# Side-chain requirements for a nanobody against an archaeal HTH domain

## The sequences and the site

The target is an HTH (helix-turn-helix) domain-containing protein from a Candidatus Bathyarchaeota archaeon, possibly one domain of a larger chain.

Target sequence: MYILRLSDLEKYILRTLSSSDKPLTCIEIARKLGIDGRKIAGKLRALKRLNYVIESDKKYSITHRGRDALLDL

Starting nanobody: QVQLVESGGGLVQVGGSLRLSCVVSGSISSLGVMGWYRQAPGKRREMVADIIGDSNTFYAGSVKGRFTISRDNAKKTSYLQMNNVKPEDTGVYYCRLFSDDGYWGQGTQVTVSS

Folding the sequences together gives this model.
Amino acid sequence: MYILRLSDLEKYILRTLSSSDKPLTCIEIARKLGIDGRKIAGKLRALKRLNYVIESDKKYSITHRGRDALLDL
Amino acid sequence: QVQLVESGGGLVQVGGSLRLSCVVSGSISSLGVMGWYRQAPGKRREMVADIIGDSNTFYAGSVKGRFTISRDNAKKTSYLQMNNVKPEDTGVYYCRLFSDDGYWGQGTQVTVSS
Repeated sequence: MYILRLSDLEKYILRTLSSSDKPLTCIEIARKLGIDGRKIAGKLRALKRLNYVIESDKKYSITHRGRDALLDL
Repeated sequence: QVQLVESGGGLVQVGGSLRLSCVVSGSISSLGVMGWYRQAPGKRREMVADIIGDSNTFYAGSVKGRFTISRDNAKKTSYLQMNNVKPEDTGVYYCRLFSDDGYWGQGTQVTVSS
């Protein structure tokens, strides 16, 4: 059992993806958040390692595990 | 320097309404995510509402359906409309701005009386 620790930016990325009806690129996520895309890219890599997001064709979507992580906030 | 100034707090009767405002001043590259948090005595600060962009809103379960967050980016302002307030809504309300850095306001007291 892991104790979940998400940074604020990771939470906002997951929330952005959870409310989207389509997968989003890193740039689209950054634009919606108004935050530097380089910071988004780093967090997307971390979220992907946790299986909270999946990447296909440079677009990201939230997984079931990612949605569960938001509920534990 | 970036400053967040809350206004609109005060005394409100159970079942009443109150609107909080938060104005962002100073130089900032983007407004990012705006939010409201609250803290009651002896409790930790908790998220009340966040707004990402123009309309992507998130609420704590305890306030969903009663509170509404909104923002006016031209005025660098977020709003928290509090309707049908309950005693449990009493606390210090803090506005938050998350962009490249995270910023907090000083807090404004909301007291719900019967």

Both chains are numbered sequentially, without an antibody numbering scheme. All structures and effects on binding described here are computed, and none is measured.

The starting binder covers a largely helical site where target Leu9, Tyr12, Leu33 and Ile35 form a hydrophobic patch, met by binder Val33 (CDR1), Ile52 (CDR2) and Phe98 (CDR3). Target Asp8, Arg15, Ser19, Gly34 and Lys39 provide polar contacts. Each trial alters the template, the best design so far, and is compared with it.

## The salt bridges and the hydrophobic patch

Trial 1, D50Q+R96Q, gives a poorer predicted binder. In the template, binder Asp50 in CDR2 forms a salt bridge with target Arg15, and binder Arg96 in CDR3 forms another with target Asp8. Glutamine can hydrogen-bond but has no charge, so lost ion pairing is a plausible cause. The variant cannot be placed reliably on the target, and the two effects cannot be separated.

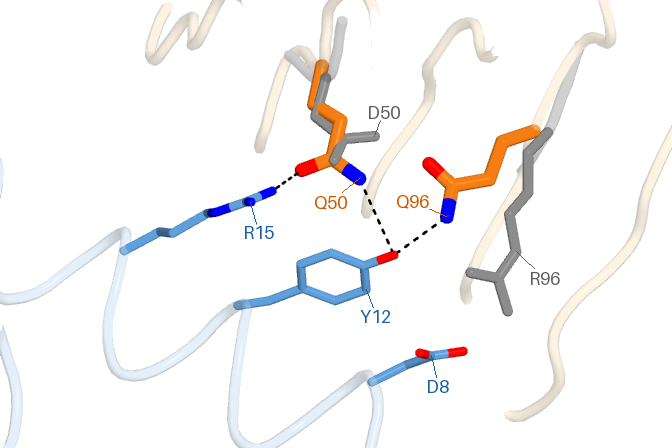
D50Q+R96Q is shown with target Asp8, Tyr12 and Arg15, with old side chains gray, new ones orange and target residues blue. Here and below, any dashes link polar atoms that lie close in one sampled model; a bond that most other predictions lack is treated as absent in the text.

Trial 2, I52F+F98H, is predicted to destabilize the complex strongly. Binder Ile52 rests against target Tyr12 and Leu33, while binder Phe98 spans target Asp8, Leu9, Tyr12 and Ile35. The smaller, more polar histidine may suit this mostly nonpolar surface badly, but the variant has no dependable structure and neither substitution is tested alone.

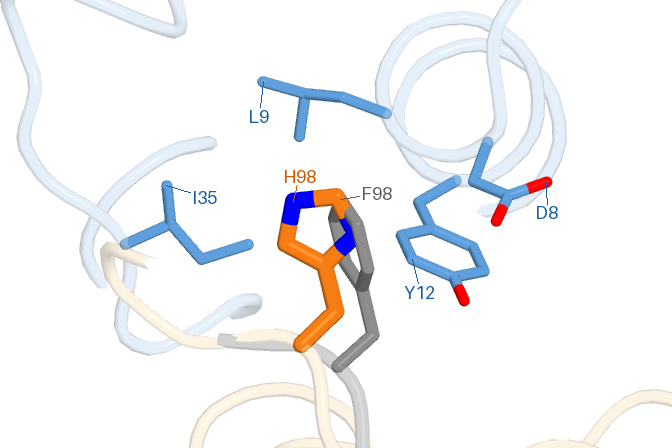
F98H is shown with target Asp8, Leu9, Tyr12 and Ile35.

In trial 3, G53N+D100A, predicted binding is reduced. Binder position 53 in CDR2 only grazes target Lys32 before and after, and position 100 in CDR3 keeps its backbone hydrogen bond to target Lys39. These contacts do not explain the loss.

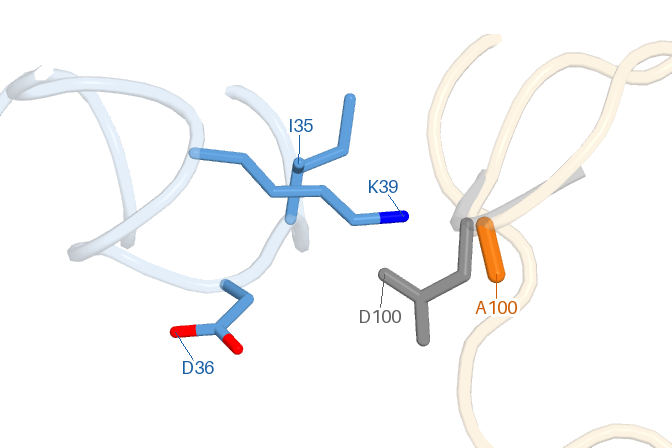
D100A is shown with target Ile35, Asp36 and Lys39.

Trial 4, V33L, has a strongly negative predicted effect. Binder Val33 lies against target Tyr12, and with leucine no convincing binding arrangement emerges. Both side chains are hydrophobic, so the likely difficulty is leucine's greater length and different branching.

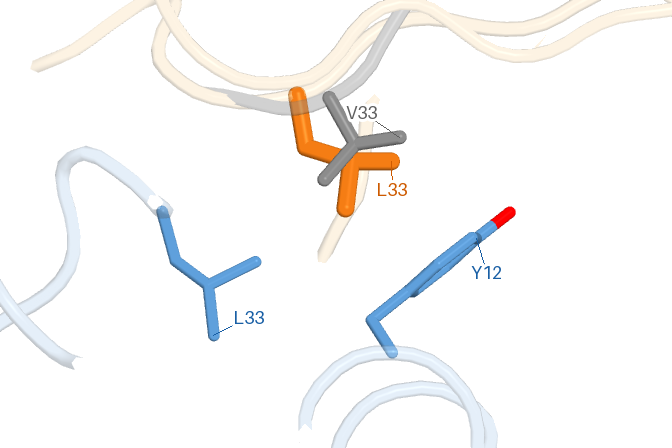
V33L is shown with target Tyr12 and Leu33.

Trial 5, I52Y+R96H, yields a much poorer predicted binder. It alters both the hydrophobic contact with target Tyr12 and Leu33 and the salt bridge to target Asp8, and the new contacts are too uncertain to describe. Histidine, short and mostly neutral, probably cannot replace the arginine, although the tyrosine may also contribute.

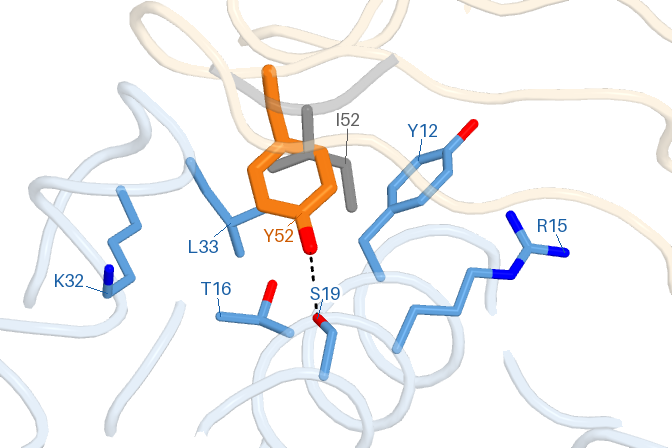
I52Y is shown with target Tyr12, Arg15, Thr16, Ser19, Lys32 and Leu33.

## The CDR1 and CDR2 surface

Trial 6, I28V, leaves predicted binding essentially unchanged. Neither side chain at this CDR1 position makes lasting contact with the target, which is consistent with the neutral result. The starting design remains the template.

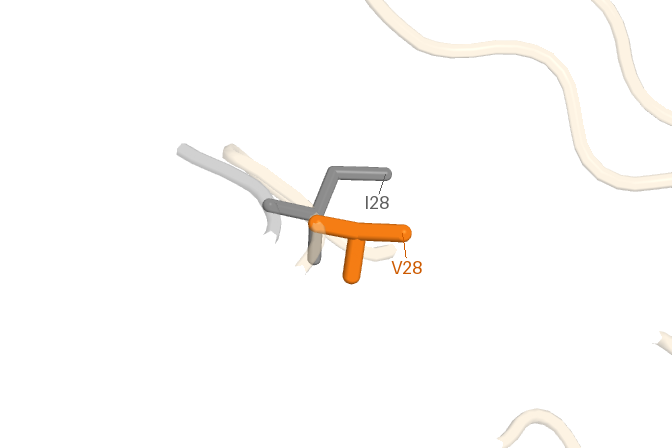
I28V is shown, with no target residue near enough to draw.

Trial 7, I52F+S55G, is predicted to stabilize the complex greatly, and both substitutions enter the template. Binder Phe52 keeps the isoleucine's contacts with target Tyr12 and Leu33 and also reaches target Arg15. Binder position 55 stays out of steady contact, but its neighbors gain backbone-to-backbone hydrogen bonds: Gly53 with target Lys32 and Leu33, and Asp54 with target Lys32.

The broader ring may fill the surface better, while glycine may let CDR2 turn so that the backbones pair. Neither can be credited alone. The presence of Phe52 here does suggest that F98H was the main liability in trial 2.

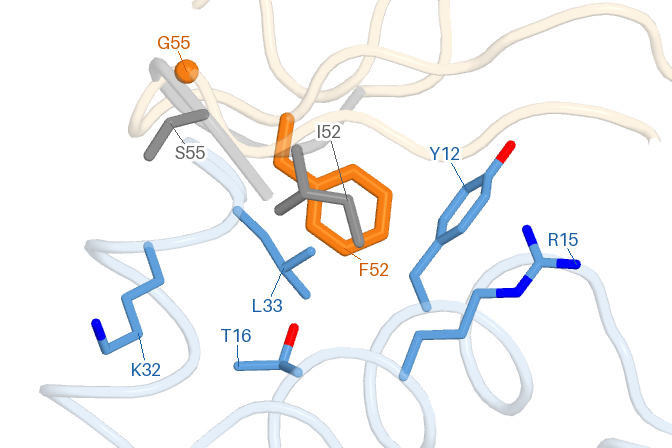
I52F+S55G is shown with target Tyr12, Arg15, Thr16, Lys32 and Leu33.

With V33I in trial 8, predicted binding is reduced. Binder Ile33 retains the contact with target Tyr12 and adds target Leu33 and Ile35, so wider contact need not mean a better fit. Together with V33L, this suggests a space sized for valine, where isoleucine's similar branching limits the cost of extra bulk.

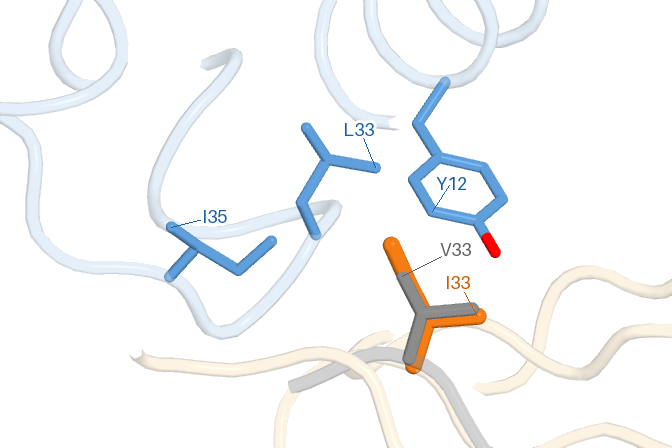
V33I is shown with target Tyr12, Leu33 and Ile35.

The predicted effect of trial 9, F52Y, is about neutral. Binder Tyr52 stays against target Arg15 and Leu33 and hydrogen-bonds to the arginine, but loses contact with target Tyr12. Binder Val33 now reaches target Leu33, while the hydrogen bond from binder Asn56 to target Ser19 disappears. Gains and losses appear to cancel, and the template keeps Phe52.

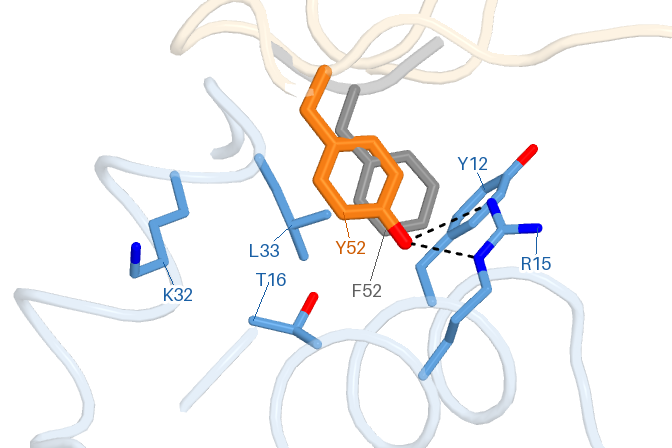
F52Y is shown with target Tyr12, Arg15, Thr16, Lys32 and Leu33.

## The CDR3 loop

Trial 10, S99R, sharply reduces predicted binding. Binder Ser99 makes only glancing contact with target Ile35 and Lys39, and the arginine merely brushes target Gly34 and Ile35. Elsewhere, binder Ser30 and Gly53 lose their hydrogen bonds to target Gly34 and Lys32, respectively, and binder Phe52 leaves target Tyr12. New hydrogen bonds from binder Tyr37 to target Tyr12 and Arg15 apparently do not compensate. A long cation near target Lys39 may unsettle the seating of the loops.

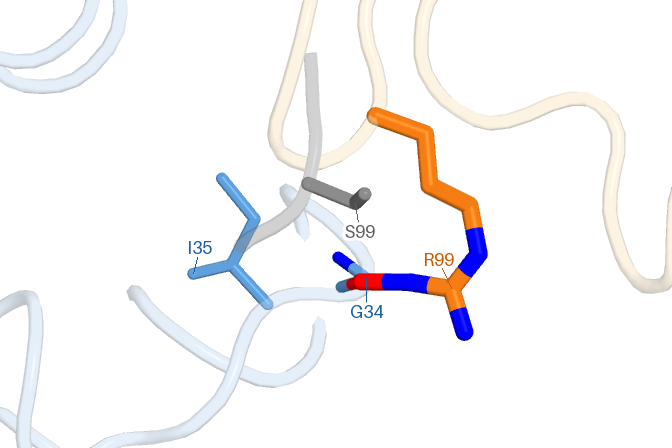
S99R is shown with target Gly34 and Ile35.

Trial 11, G102D, gives a better predicted binder and becomes the template. Binder Gly102 has no persistent target contact, whereas Asp102 lies near target Asp8, a like-charge pairing that would ordinarily be unfavorable. However, binder Arg96 gains a hydrogen bond to target Tyr12. The aspartate might help orient that arginine, but its own target contact does not explain the gain.

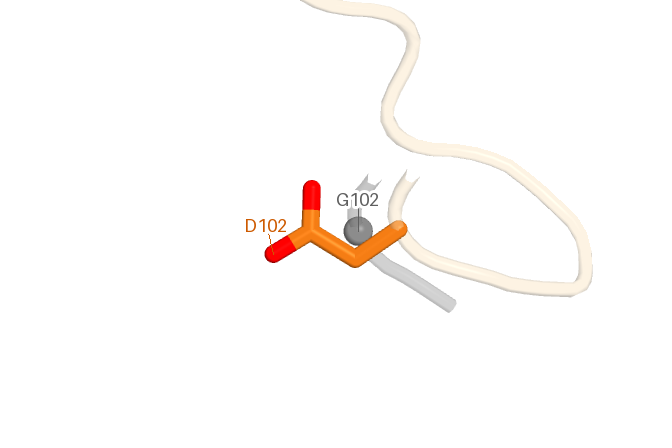
G102D is shown without any target residues.

Trial 12, F98G+D102A, is predicted to destabilize the complex severely. It removes the ring that now covers target Leu9, Tyr12 and Ile35, along with the carboxylate just introduced, and no reliable placement results. An empty space over the hydrophobic patch is a likely cause, though both substitutions may contribute.

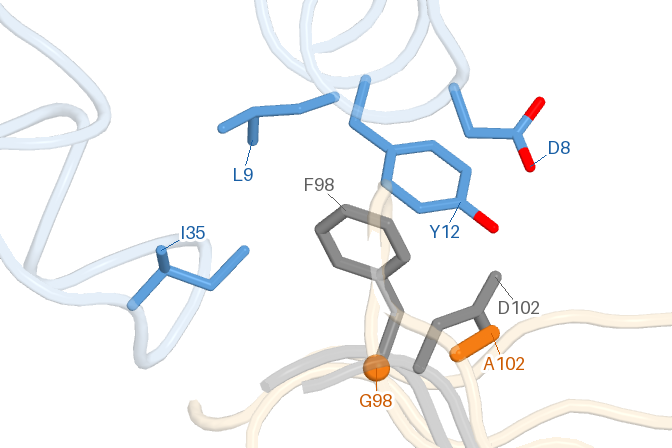
F98G+D102A is shown with target Asp8, Leu9, Tyr12 and Ile35.

For trial 13, F98M, the predicted effect is negative. Methionine touches target Leu9, Tyr12 and Ile35 just as phenylalanine does. Binder Asp50 gains contact with target Tyr12, while binder Asn56 loses its bond to target Ser19. A flexible chain probably fits the patch less well than a rigid, nonpolar ring, a reading also compatible with the histidine and glycine variants.

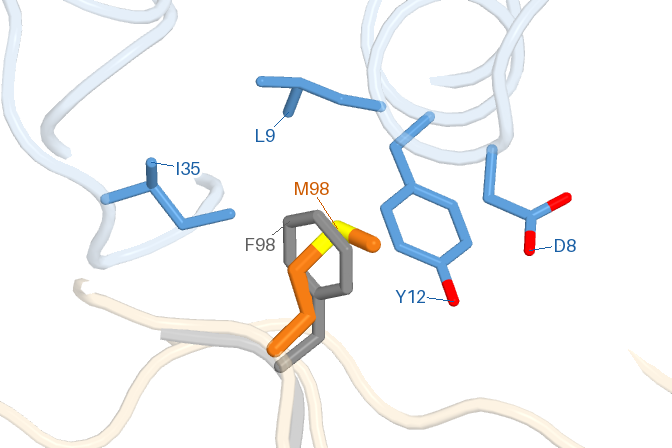
F98M is shown with target Asp8, Leu9, Tyr12 and Ile35.

## The edge along target Lys32 to Gly34

Trial 14, G32L, produces a far poorer predicted binder. Binder Gly32 in CDR1 shares a backbone hydrogen bond with target Gly34, which leucine replaces with simple packing as the nanobody shifts. The bonds from binder Ser30 to target Gly34 and from binder Gly53 to target Lys32 also disappear, while binder Tyr37 and Met47 gain contact with target Tyr12 and Arg15, respectively. The close approach of the backbones seems to leave no room for a bulky side chain.

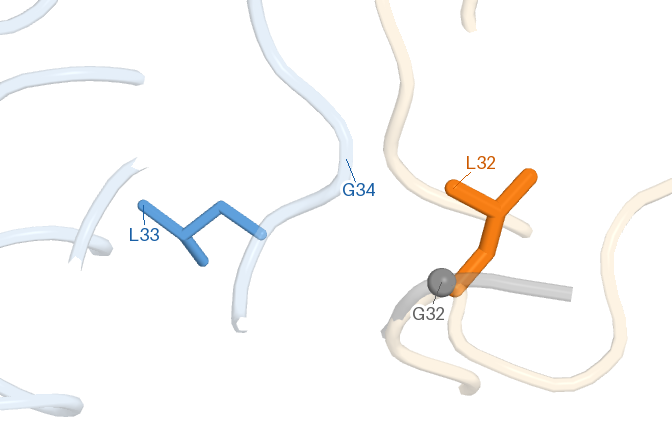
G32L is shown with target Leu33 and Gly34, with the old binder superposed on the new pose.

In trial 15, D54A reduces predicted binding. Binder Asp54 in CDR2 engages target Lys32 through a backbone hydrogen bond, packing and a salt bridge. Alanine preserves all but the salt bridge, which suggests that the charge matters, although the bond from binder Asn56 to target Ser19 is also lost.

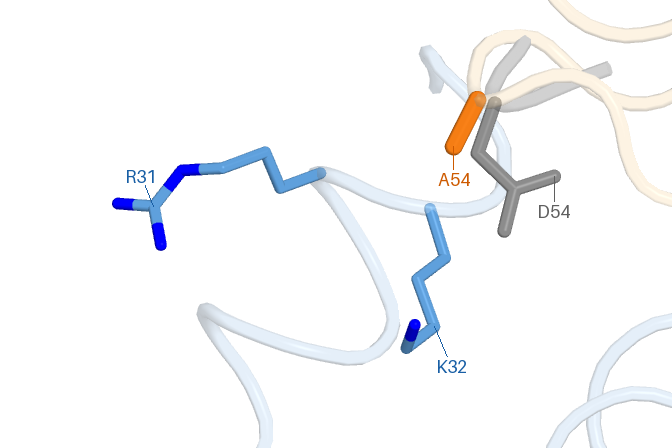
D54A is shown with target Arg31 and Lys32.

Trial 16, D54P, has a large negative predicted effect. Proline lacks both the carboxylate and a backbone NH, and it scarcely reaches target Lys32. Hydrogen bonds from binder Gly32, Gly53 and Asn56 to target Gly34, Leu33 and Ser19, respectively, are lost too. The greater penalty than with alanine probably reflects disrupted backbone pairing on top of the lost charge.

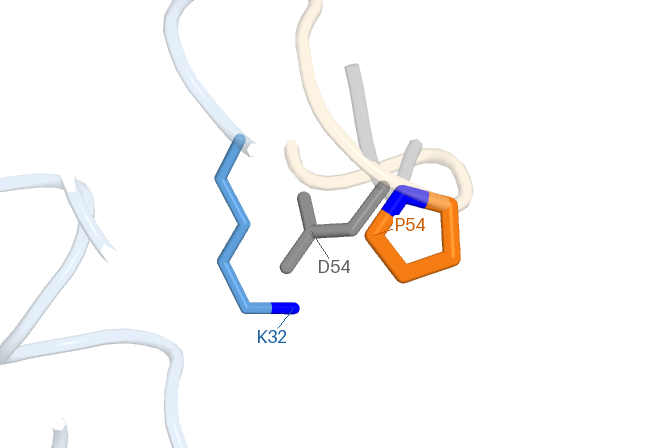
D54P is shown with target Lys32, with the old binder superposed on the new pose.

## The interface as a whole

The best design carries I52F+S55G+G102D and is a much better predicted binder than the starting nanobody, with a confidently modelled interface.

Final sequence: QVQLVESGGGLVQVGGSLRLSCVVSGSISSLGVMGWYRQAPGKRREMVADIFGDGNTFYAGSVKGRFTISRDNAKKTSYLQMNNVKPEDTGVYYCRLFSDDDYWGQGTQVTVSS

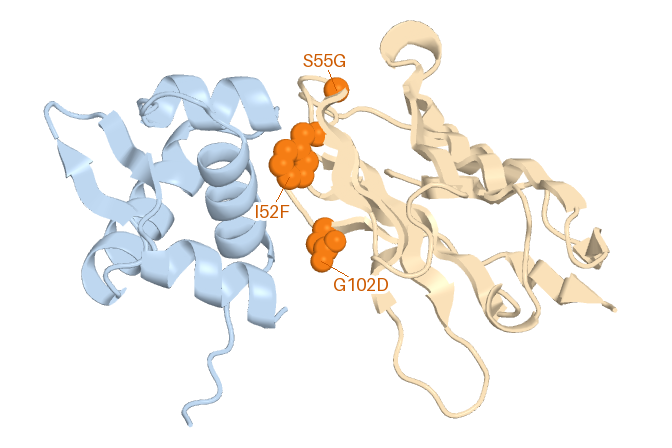
The final complex is shown with the target pale blue, the binder pale orange and side chains that differ from the start as orange spheres.

The predictions favor a closely fitted cover for the patch around target Tyr12: valine at binder position 33, phenylalanine at 98, and phenylalanine or tyrosine at 52 in a loop carrying Gly55. They also favor backbone pairing with target Lys32 to Gly34 through binder Gly32, Gly53 and Asp54.

Around this core, the preferred charges are binder Asp54 against target Lys32 and binder Arg96 against target Asp8, with binder Asp102 apparently helping indirectly. Evidence for binder Arg96 and Asp50 comes only from paired substitutions, and the Asp50 salt bridge is not among the final contacts. The predictions disfavor extra bulk at binder positions 32 and 33, loss of the phenyl ring at 98, arginine at 99, and alanine or especially proline at 54.